# An antibody Fv against an ArsR-family regulator

Target, an ArsR-family DNA-binding transcriptional regulator: MKNSDDFLDGDIAGAAALMTMLASEARLQILCRLLDGERSVGDLAQACAVSQSTMSQQLKKLKEAGLVDSRRAGQTIYYSVKGHEAAAVLETLHKLYCAREE

Starting Fv: VH: EVQLLESGGGLVQPGGSLRLSCAASGFLFEFHDMAWVRQAPGKGLEWVSLLKNDGNKQYYADSVKGRFTISRDNSKNTLFLQMNRLRVEDTAVYFCVRPSFFMPGAFSLWGRGTLVTVSS VL: DIQMTQSPSTLSASVGDRVTMTCRASQTVKNFLAWYQQKPGKAPKLLIYQASNLESGIPSRFSGSGSGTEFTLTISSLQPDDVATYYCQQDYKGLTFGLGTKVEIK

Modelled complex:
């Protein structure tokens, strides 16, 4: 009996769900941009070159997965990153795939 | 709200030292690189220093290398600039800046700046 | 080091005019170029990244173009709120700013 318990088994299902959500170019681009601050659906759709309806669908998936929060300001809905788990994975991916010298 | 607030500027004699602080709020500070940019009165912008998010790699402009030290405390969401052996030409407004996570060469967030005046 | 040359150094125009300013690099910076707006007494604000991409929250009258060594910032219809100094910045090799173009209203 050694494991300090279920520390490695504590939330394997949550970790797997996170990786499933991140296995999408669209959702990676959305989350990387939201690390800089909240964005409206319109801004994200324009930045990612997709329709607002397509972006809304992706944001809804991220919200249902607990990775983003939303707030309403008039007729505009803004999204922001929730928690730090996605950010930590994105940092690792950034170091591996996006590193630039100087 | 997402913001950067600099402090620690002031008047100092040539050869003196000053320590600037930048308090960050409203974003996940530990995942962002941070930098300092300065602007001498009536002049343009000059990049001063950059520090990687984990604090392990520092970069300096040649004009300040060996005199300035950039550091961060991720537990307090704070960036620092220790300025030693100050010269009159170091007189400037010093801006704390955050490079964009997705486009790190672009400075997407700027503080209001803090004035450093080096004069006799 | 890569020098960034901006022209003109000062530009006067009327409200509603199309305004164009240029930024020239001493060697190629590919598309690693950003534009900033700075109003008197304020911090700079990012307008354009990667030569042509509009930052979130920036009015669509601003646009950027160019690659390699020559870049242009355009304001399609100048507004009073656009009175400012505009800086270009490269990050292809090192990090350098241009000296700025000051935009004024006649």

The site comprises helical target residues around Cys32 to Asp36, Asp43 and Ala87 to Lys95, along with loop residues such as His84 and Cys98 to Glu101. Binder residues are marked VH or VL and numbered sequentially along each chain; unmarked residues are the target's.

All structures and binding effects here are computed, and experiments could disagree with them. Each mutant is made from, and compared with, the incumbent, the best design so far.

## VH Pro99 to Ala, VL Asn31 to Ser

Changing VH Pro99 to Ala and VL Asn31 to Ser leaves predicted affinity about the same, and neither mutation is kept. These CDR-H3 and CDR-L1 positions make no steady target contact before or after. Neighboring VH Arg98 loses its salt bridge to Asp36 at no evident cost.

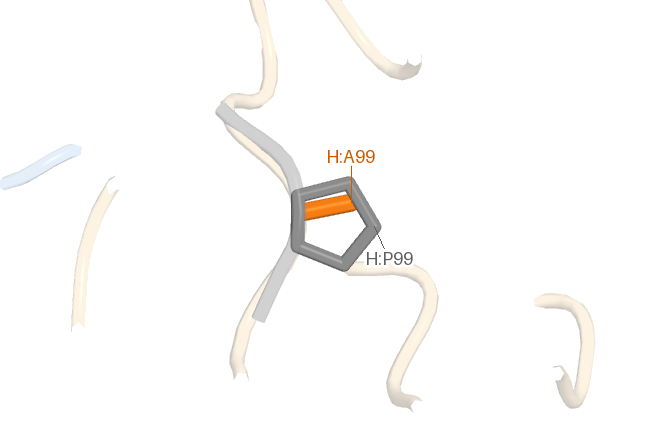
VH Pro99 to Ala, with the old side chain gray and the new one orange; target residues, blue in these close-ups, are too distant to appear here. In every panel, a dashed line is a polar contact in that particular model; some don't hold up in repeat predictions, and the text doesn't count them.

## VH Arg98 to Ala

VH Arg98 to Ala is expected to give a weaker binder, so the incumbent stays. This CDR-H3 arginine packs against Asp36, pairs with its charge and hydrogen-bonds to its backbone. Alanine does none of this, and VH Phe31 also loses contact with His84. Since the previous mutant tolerates losing the salt bridge, the packing and backbone bond may be what matters most.

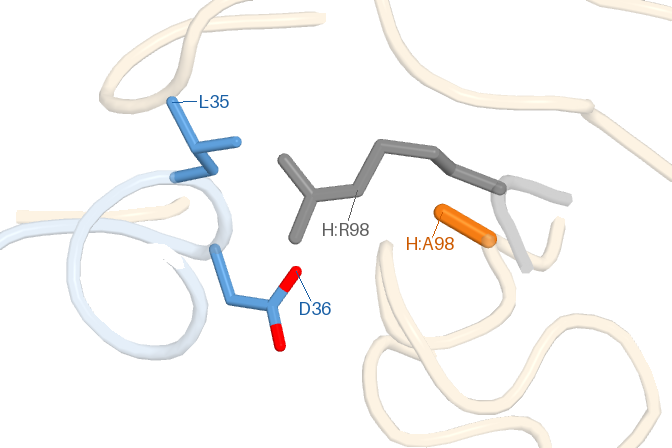
VH Arg98 to Ala, shown with target Leu35 and Asp36.

## VL Phe32 to Trp

VL Phe32 to Trp is predicted to be tolerated, without a gain, and is not adopted. Both rings pack against Arg100 from CDR-L1. An aromatic face suits arginine's flat, charged group, and the larger ring finds no additional partner.

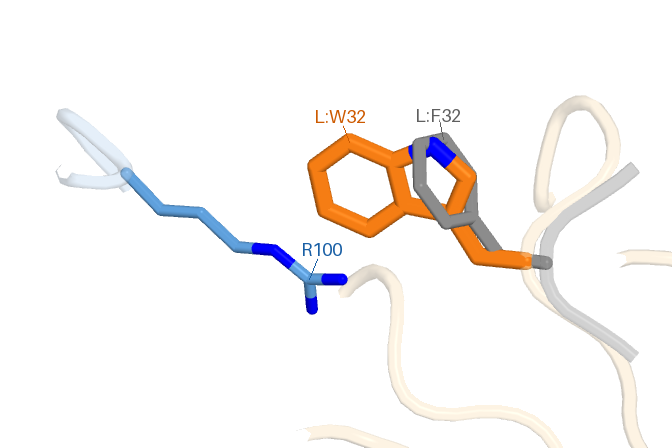
VL Phe32 to Trp beside target Arg100.

## VH His32 to Phe, VL Tyr92 to Gly

With VH His32 to Phe and VL Tyr92 to Gly, predicted affinity holds roughly level and the incumbent remains. In CDR-H1, phenylalanine preserves the packing on Leu35 but cannot make histidine's hydrogen bond to its backbone. VH Phe31 loses its His84 contact too. In CDR-L3, VL Tyr92 bonds to Arg100 through its main chain, and glycine does likewise, suggesting the ring is dispensable.

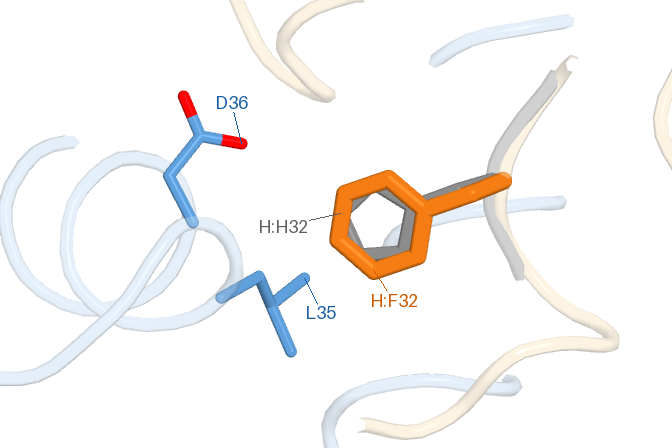
VH His32 to Phe near target Leu35 and Asp36.

## VL Phe32 to Glu

The calculation strongly disfavors VL Phe32 to Glu, which is dropped. The ring that rests on Arg100 is gone, and no reliable binding arrangement emerges. Glutamate might seem a natural partner for arginine, but VL Asp91 already pairs with it. A second acid may fit poorly there while giving up a broad, nonpolar surface.

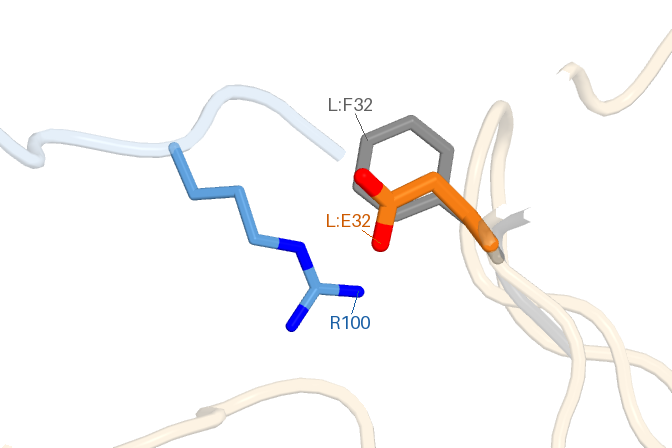
VL Phe32 to Glu with target Arg100.

## VL Asp91 to Tyr

For VL Asp91 to Tyr, predicted affinity is much lower, and the incumbent stands. The CDR-L3 aspartate holds Arg100 with a salt bridge and a main-chain hydrogen bond, whereas the mutant cannot be placed on the target with confidence. The likely cause is the lost negative charge, perhaps compounded by tyrosine's bulk.

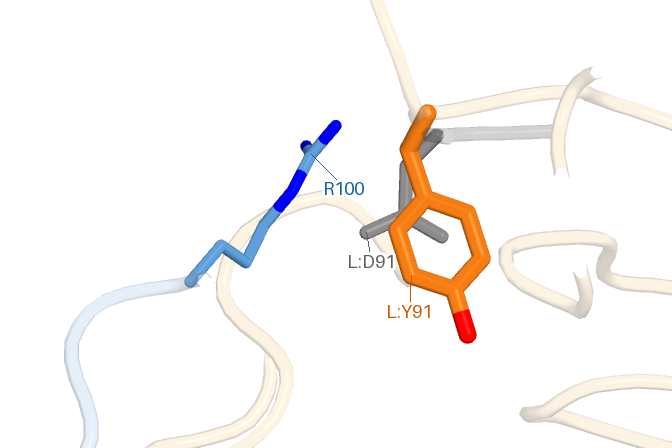
VL Asp91 to Tyr with target Arg100.

## VH Phe102 to Gly, VL Tyr92 to Ile

Together, VH Phe102 to Gly and VL Tyr92 to Ile are predicted to be advantageous, and this mutant becomes the incumbent. CDR-H3 gives up the ring's packing on Cys32, Arg33 and Asp36. The glycine backbone now hydrogen-bonds to His94, while VH Phe101 loses its own bond to that residue, and VH Phe27 gains contact with Asp36.

VL Ile92 only grazes Arg100, without the former backbone bond. Glycine's flexibility may let CDR-H3 settle better, but neither mutation can be credited separately.

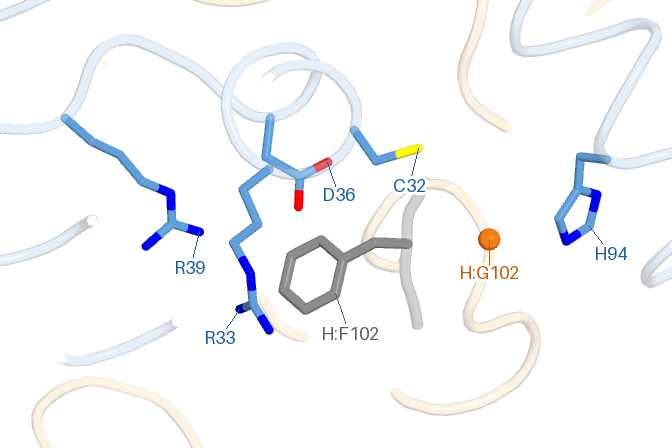
VH Phe102 to Gly among target Cys32, Arg33, Asp36, Arg39 and His94.

## VH Gly55 to Glu

VH Gly55 to Glu makes little difference to predicted affinity and is not retained. Although Lys95 lies near this part of CDR-H2, neither residue engages the target steadily. A nearby opposite charge does not guarantee a salt bridge.

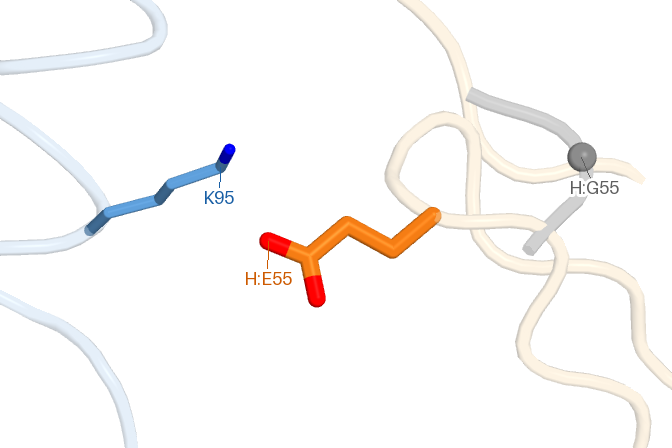
VH Gly55 to Glu near target Lys95, with the old binder laid onto the new pose.

## VH Ser100 to Phe, VH Phe101 to Leu, VL Asp91 to Gln

Combining VH Ser100 to Phe, VH Phe101 to Leu and VL Asp91 to Gln is expected to yield a far weaker binder. It has no dependable pose and is discarded. The mutations remove the serine hydroxyl that bonds to Asp36, the ring lying against Cys32, Leu35, Leu90 and Glu91, and the charge that pairs with Arg100. Any of these losses could be responsible.

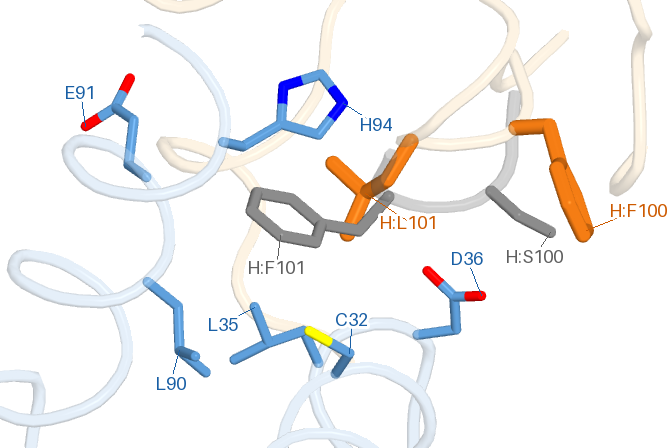
VH Ser100 to Phe and VH Phe101 to Leu, laid onto the incumbent's pose by target Cys32, Leu35, Asp36, Leu90, Glu91 and His94.

## VH Leu28 to Ile, VH Gly102 to Leu, VL Asp91 to Gly

VH Leu28 to Ile, VH Gly102 to Leu and VL Asp91 to Gly are jointly predicted to be very damaging, leaving the incumbent in place. Before the changes, VH Leu28 in CDR-H1 packs on Val81 and His84, VH Gly102 bonds to His94, and VL Asp91 holds Arg100. Afterward, the placement is too uncertain to assign contacts. The missing aspartate is again a suspect, though branching at VH 28 or bulk at VH 102 may contribute.

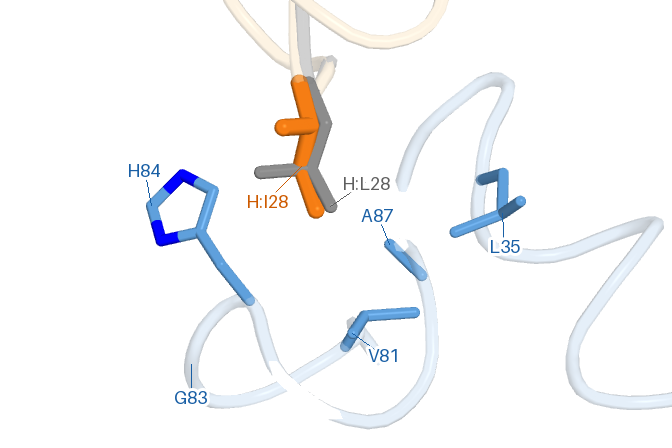
VH Leu28 to Ile, laid onto the incumbent's pose near target Leu35, Val81, Gly83, His84 and Ala87.

## VH Pro104 to Val, VL Phe32 to Trp

The calculation rates VH Pro104 to Val with VL Phe32 to Trp about equal to the incumbent, so neither carries forward. The CDR-H3 proline has no steady contact in the incumbent, and valine merely brushes Arg100. Tryptophan again reproduces phenylalanine's packing on Arg100, so the interface gains little.

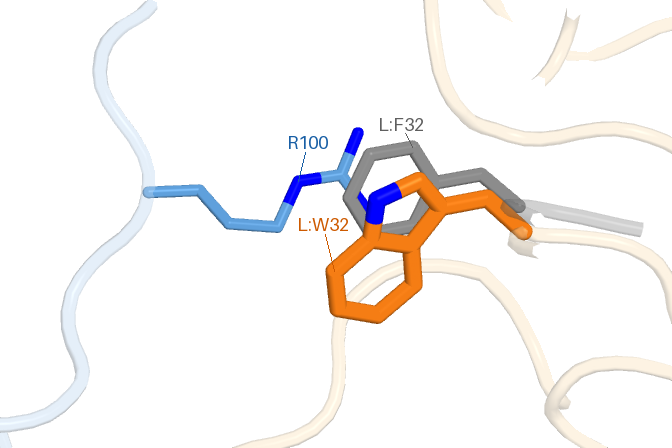
VL Phe32 to Trp against target Arg100.

## VH Pro104 to Val, VH Ser108 to Asp, VL Gly94 to Leu

With VH Pro104 to Val, VH Ser108 to Asp and VL Gly94 to Leu, predicted affinity is higher, making this the new incumbent. None of the replaced residues has a steady target contact. Now the Fv shifts and VH Val104 packs on Cys98, a suitably nonpolar partner. VL Leu94 in CDR-L3 stays out of contact, while VH Asp108 in CDR-H3 approaches the like-charged Asp36, normally a liability.

In CDR-H2, VH Asp54 gains a salt bridge to Lys95 and VH Asn53 packs on Glu91. The backbone bond to His94 returns from VH Gly102 to VH Phe101. VH Phe27 leaves Asp36, and VL Phe32 leaves Arg100. The benefit may come from this overall repositioning, and no single mutation can claim it.

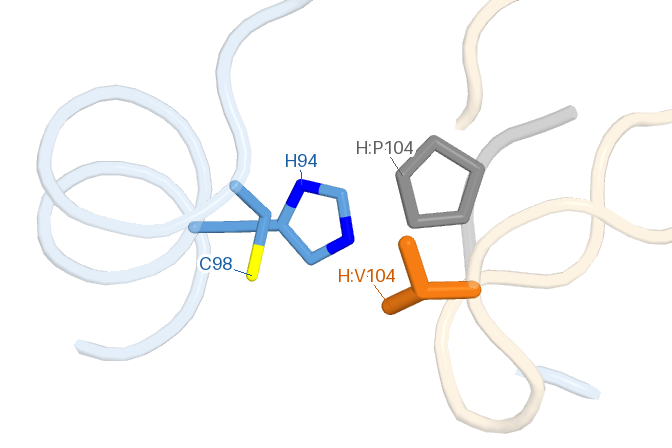
VH Pro104 to Val near target His94 and Cys98, with the old binder laid onto the new pose.

## VL Phe32 to Trp

On this incumbent, VL Phe32 to Trp is expected to make a stronger binder, and the mutant takes over. Phenylalanine has no steady contact in the shifted pose, but tryptophan reaches both Cys98 and Arg100. VL Lys30 gains a salt bridge to Glu101, VL Ile92 bonds backbone to backbone with Glu101, and VL Asp91 packs on Arg100. VH Asn53 loses its packing on Glu91.

The larger ring probably fills a gap opened by the shift, which would explain why it brings no gain in the earlier mutants.

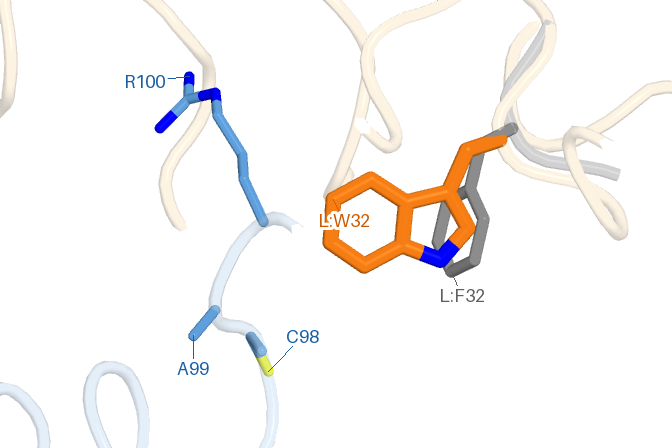
VL Phe32 to Trp beside target Cys98, Ala99 and Arg100.

## VH Asn53 to Thr, VL Asp91 to Pro

Predicted affinity is far lower after VH Asn53 to Thr and VL Asp91 to Pro, and both are rejected. The asparagine hydrogen-bonds to Glu91 and Lys95, while the aspartate packs and pairs with Arg100. The mutant finds no convincing pose. Threonine may be too short for both bonds, and proline removes the charge while constraining CDR-L3. Their effects cannot be separated.

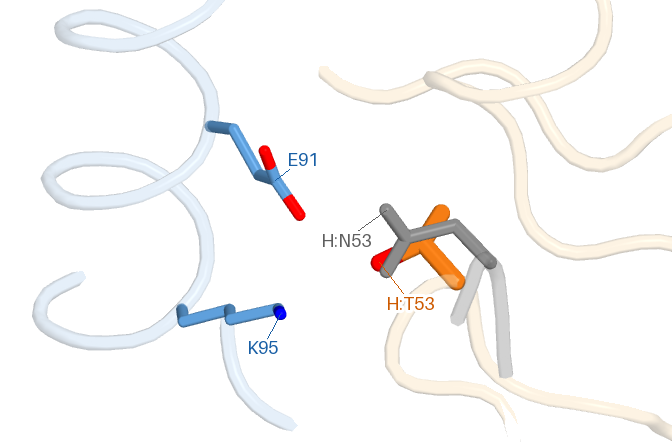
VH Asn53 to Thr, laid onto the incumbent's pose by target Glu91 and Lys95.

## VH Phe101 to Trp, VL Ser56 to Ile

VH Phe101 to Trp with VL Ser56 to Ile is disfavored by the calculation, so the incumbent holds. Tryptophan keeps the packing on Cys32, Leu35, Leu90, Glu91 and His94 and the backbone bond to Asp36, but loses the bond to His94. In CDR-L2, isoleucine trades serine's hydrogen bond to Asp43 for packing, a poor match for a carboxylate. Framework VL Tyr49 also stops packing on Arg33. Either mutation could account for the decline.

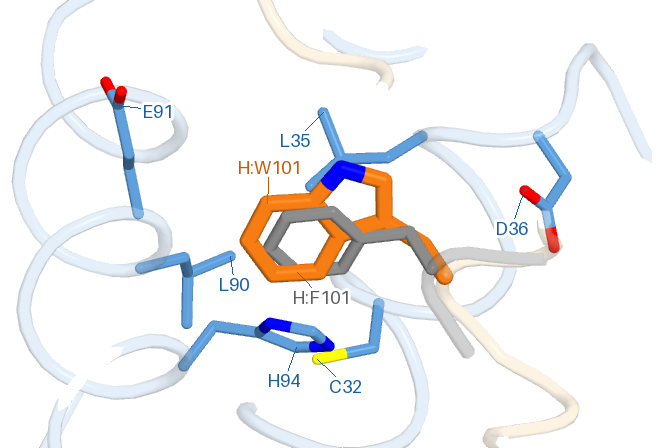
VH Phe101 to Trp among target Cys32, Leu35, Asp36, Leu90, Glu91 and His94.

## VH His32 to Tyr, VH Arg98 to Leu, VL Lys93 to Ser

The combination of VH His32 to Tyr, VH Arg98 to Leu and VL Lys93 to Ser is predicted to be severely damaging and is set aside. In the incumbent, the histidine and arginine hydrogen-bond to the Leu35 and Asp36 patch, and the CDR-L3 lysine rests on Glu101. No trustworthy pose remains. Losing the arginine probably contributes, as it does with alanine, but the other mutations may add to the harm.

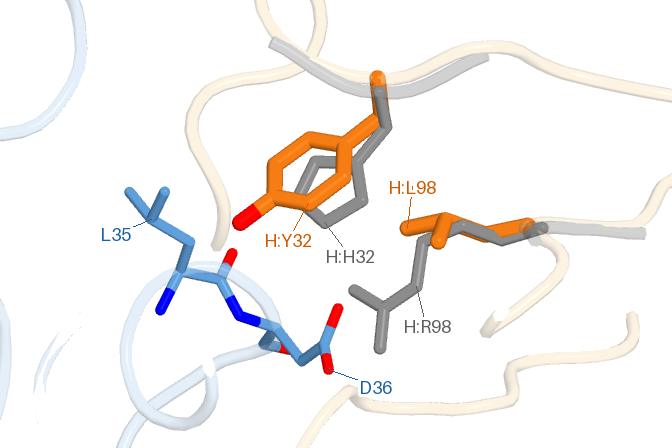
VH His32 to Tyr and VH Arg98 to Leu, laid onto the incumbent's pose near target Leu35 and Asp36.

## The final design and what the target wants

The best design overall: VH: EVQLLESGGGLVQPGGSLRLSCAASGFLFEFHDMAWVRQAPGKGLEWVSLLKNDGNKQYYADSVKGRFTISRDNSKNTLFLQMNRLRVEDTAVYFCVRPSFGMVGAFDLWGRGTLVTVSS VL: DIQMTQSPSTLSASVGDRVTMTCRASQTVKNWLAWYQQKPGKAPKLLIYQASNLESGIPSRFSGSGSGTEFTLTISSLQPDDVATYYCQQDIKLLTFGLGTKVEIK

It carries VH Phe102 to Gly, Pro104 to Val and Ser108 to Asp, plus VL Phe32 to Trp, Tyr92 to Ile and Gly94 to Leu. Its interface is confidently modelled, and its predicted affinity is much higher than the starting Fv's.

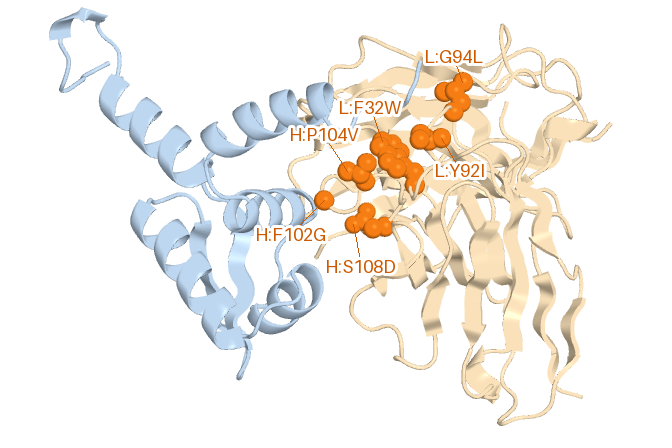
The final complex, with the target pale blue, the binder pale orange and side chains that differ from the start as orange spheres.

Around Asp36, the predictions favor hydrogen-bond donors: VH Arg98, supported by VH His32, VH Ser100 and the CDR-H3 backbone. The neighboring helical surface takes aromatic rings, with VH Phe101 against Cys32, Leu35 and Leu90, and VH Phe31 over Ala87 and Ala88. The favored CDR-H3 has glycine at VH 102 and valine at VH 104, though both arrive with other mutations.

At Arg100, the predictions favor an acid at VL 91 and an aromatic at VL 32, preferably tryptophan once the pose lets it reach Cys98. Polar partners complete the rim: VH Asn53 and VH Asp54 at Lys95, VL Ser56 at Asp43, and VL Lys30 at Glu101.

The calculation argues against replacing VL Asp91, since every mutant lacking it fares far worse, although only tyrosine is tested alone. It also disfavors glutamate at VL 32 and the loss of VH Arg98. Changes to VH Phe101 warrant caution, but the evidence there comes only from combined mutations.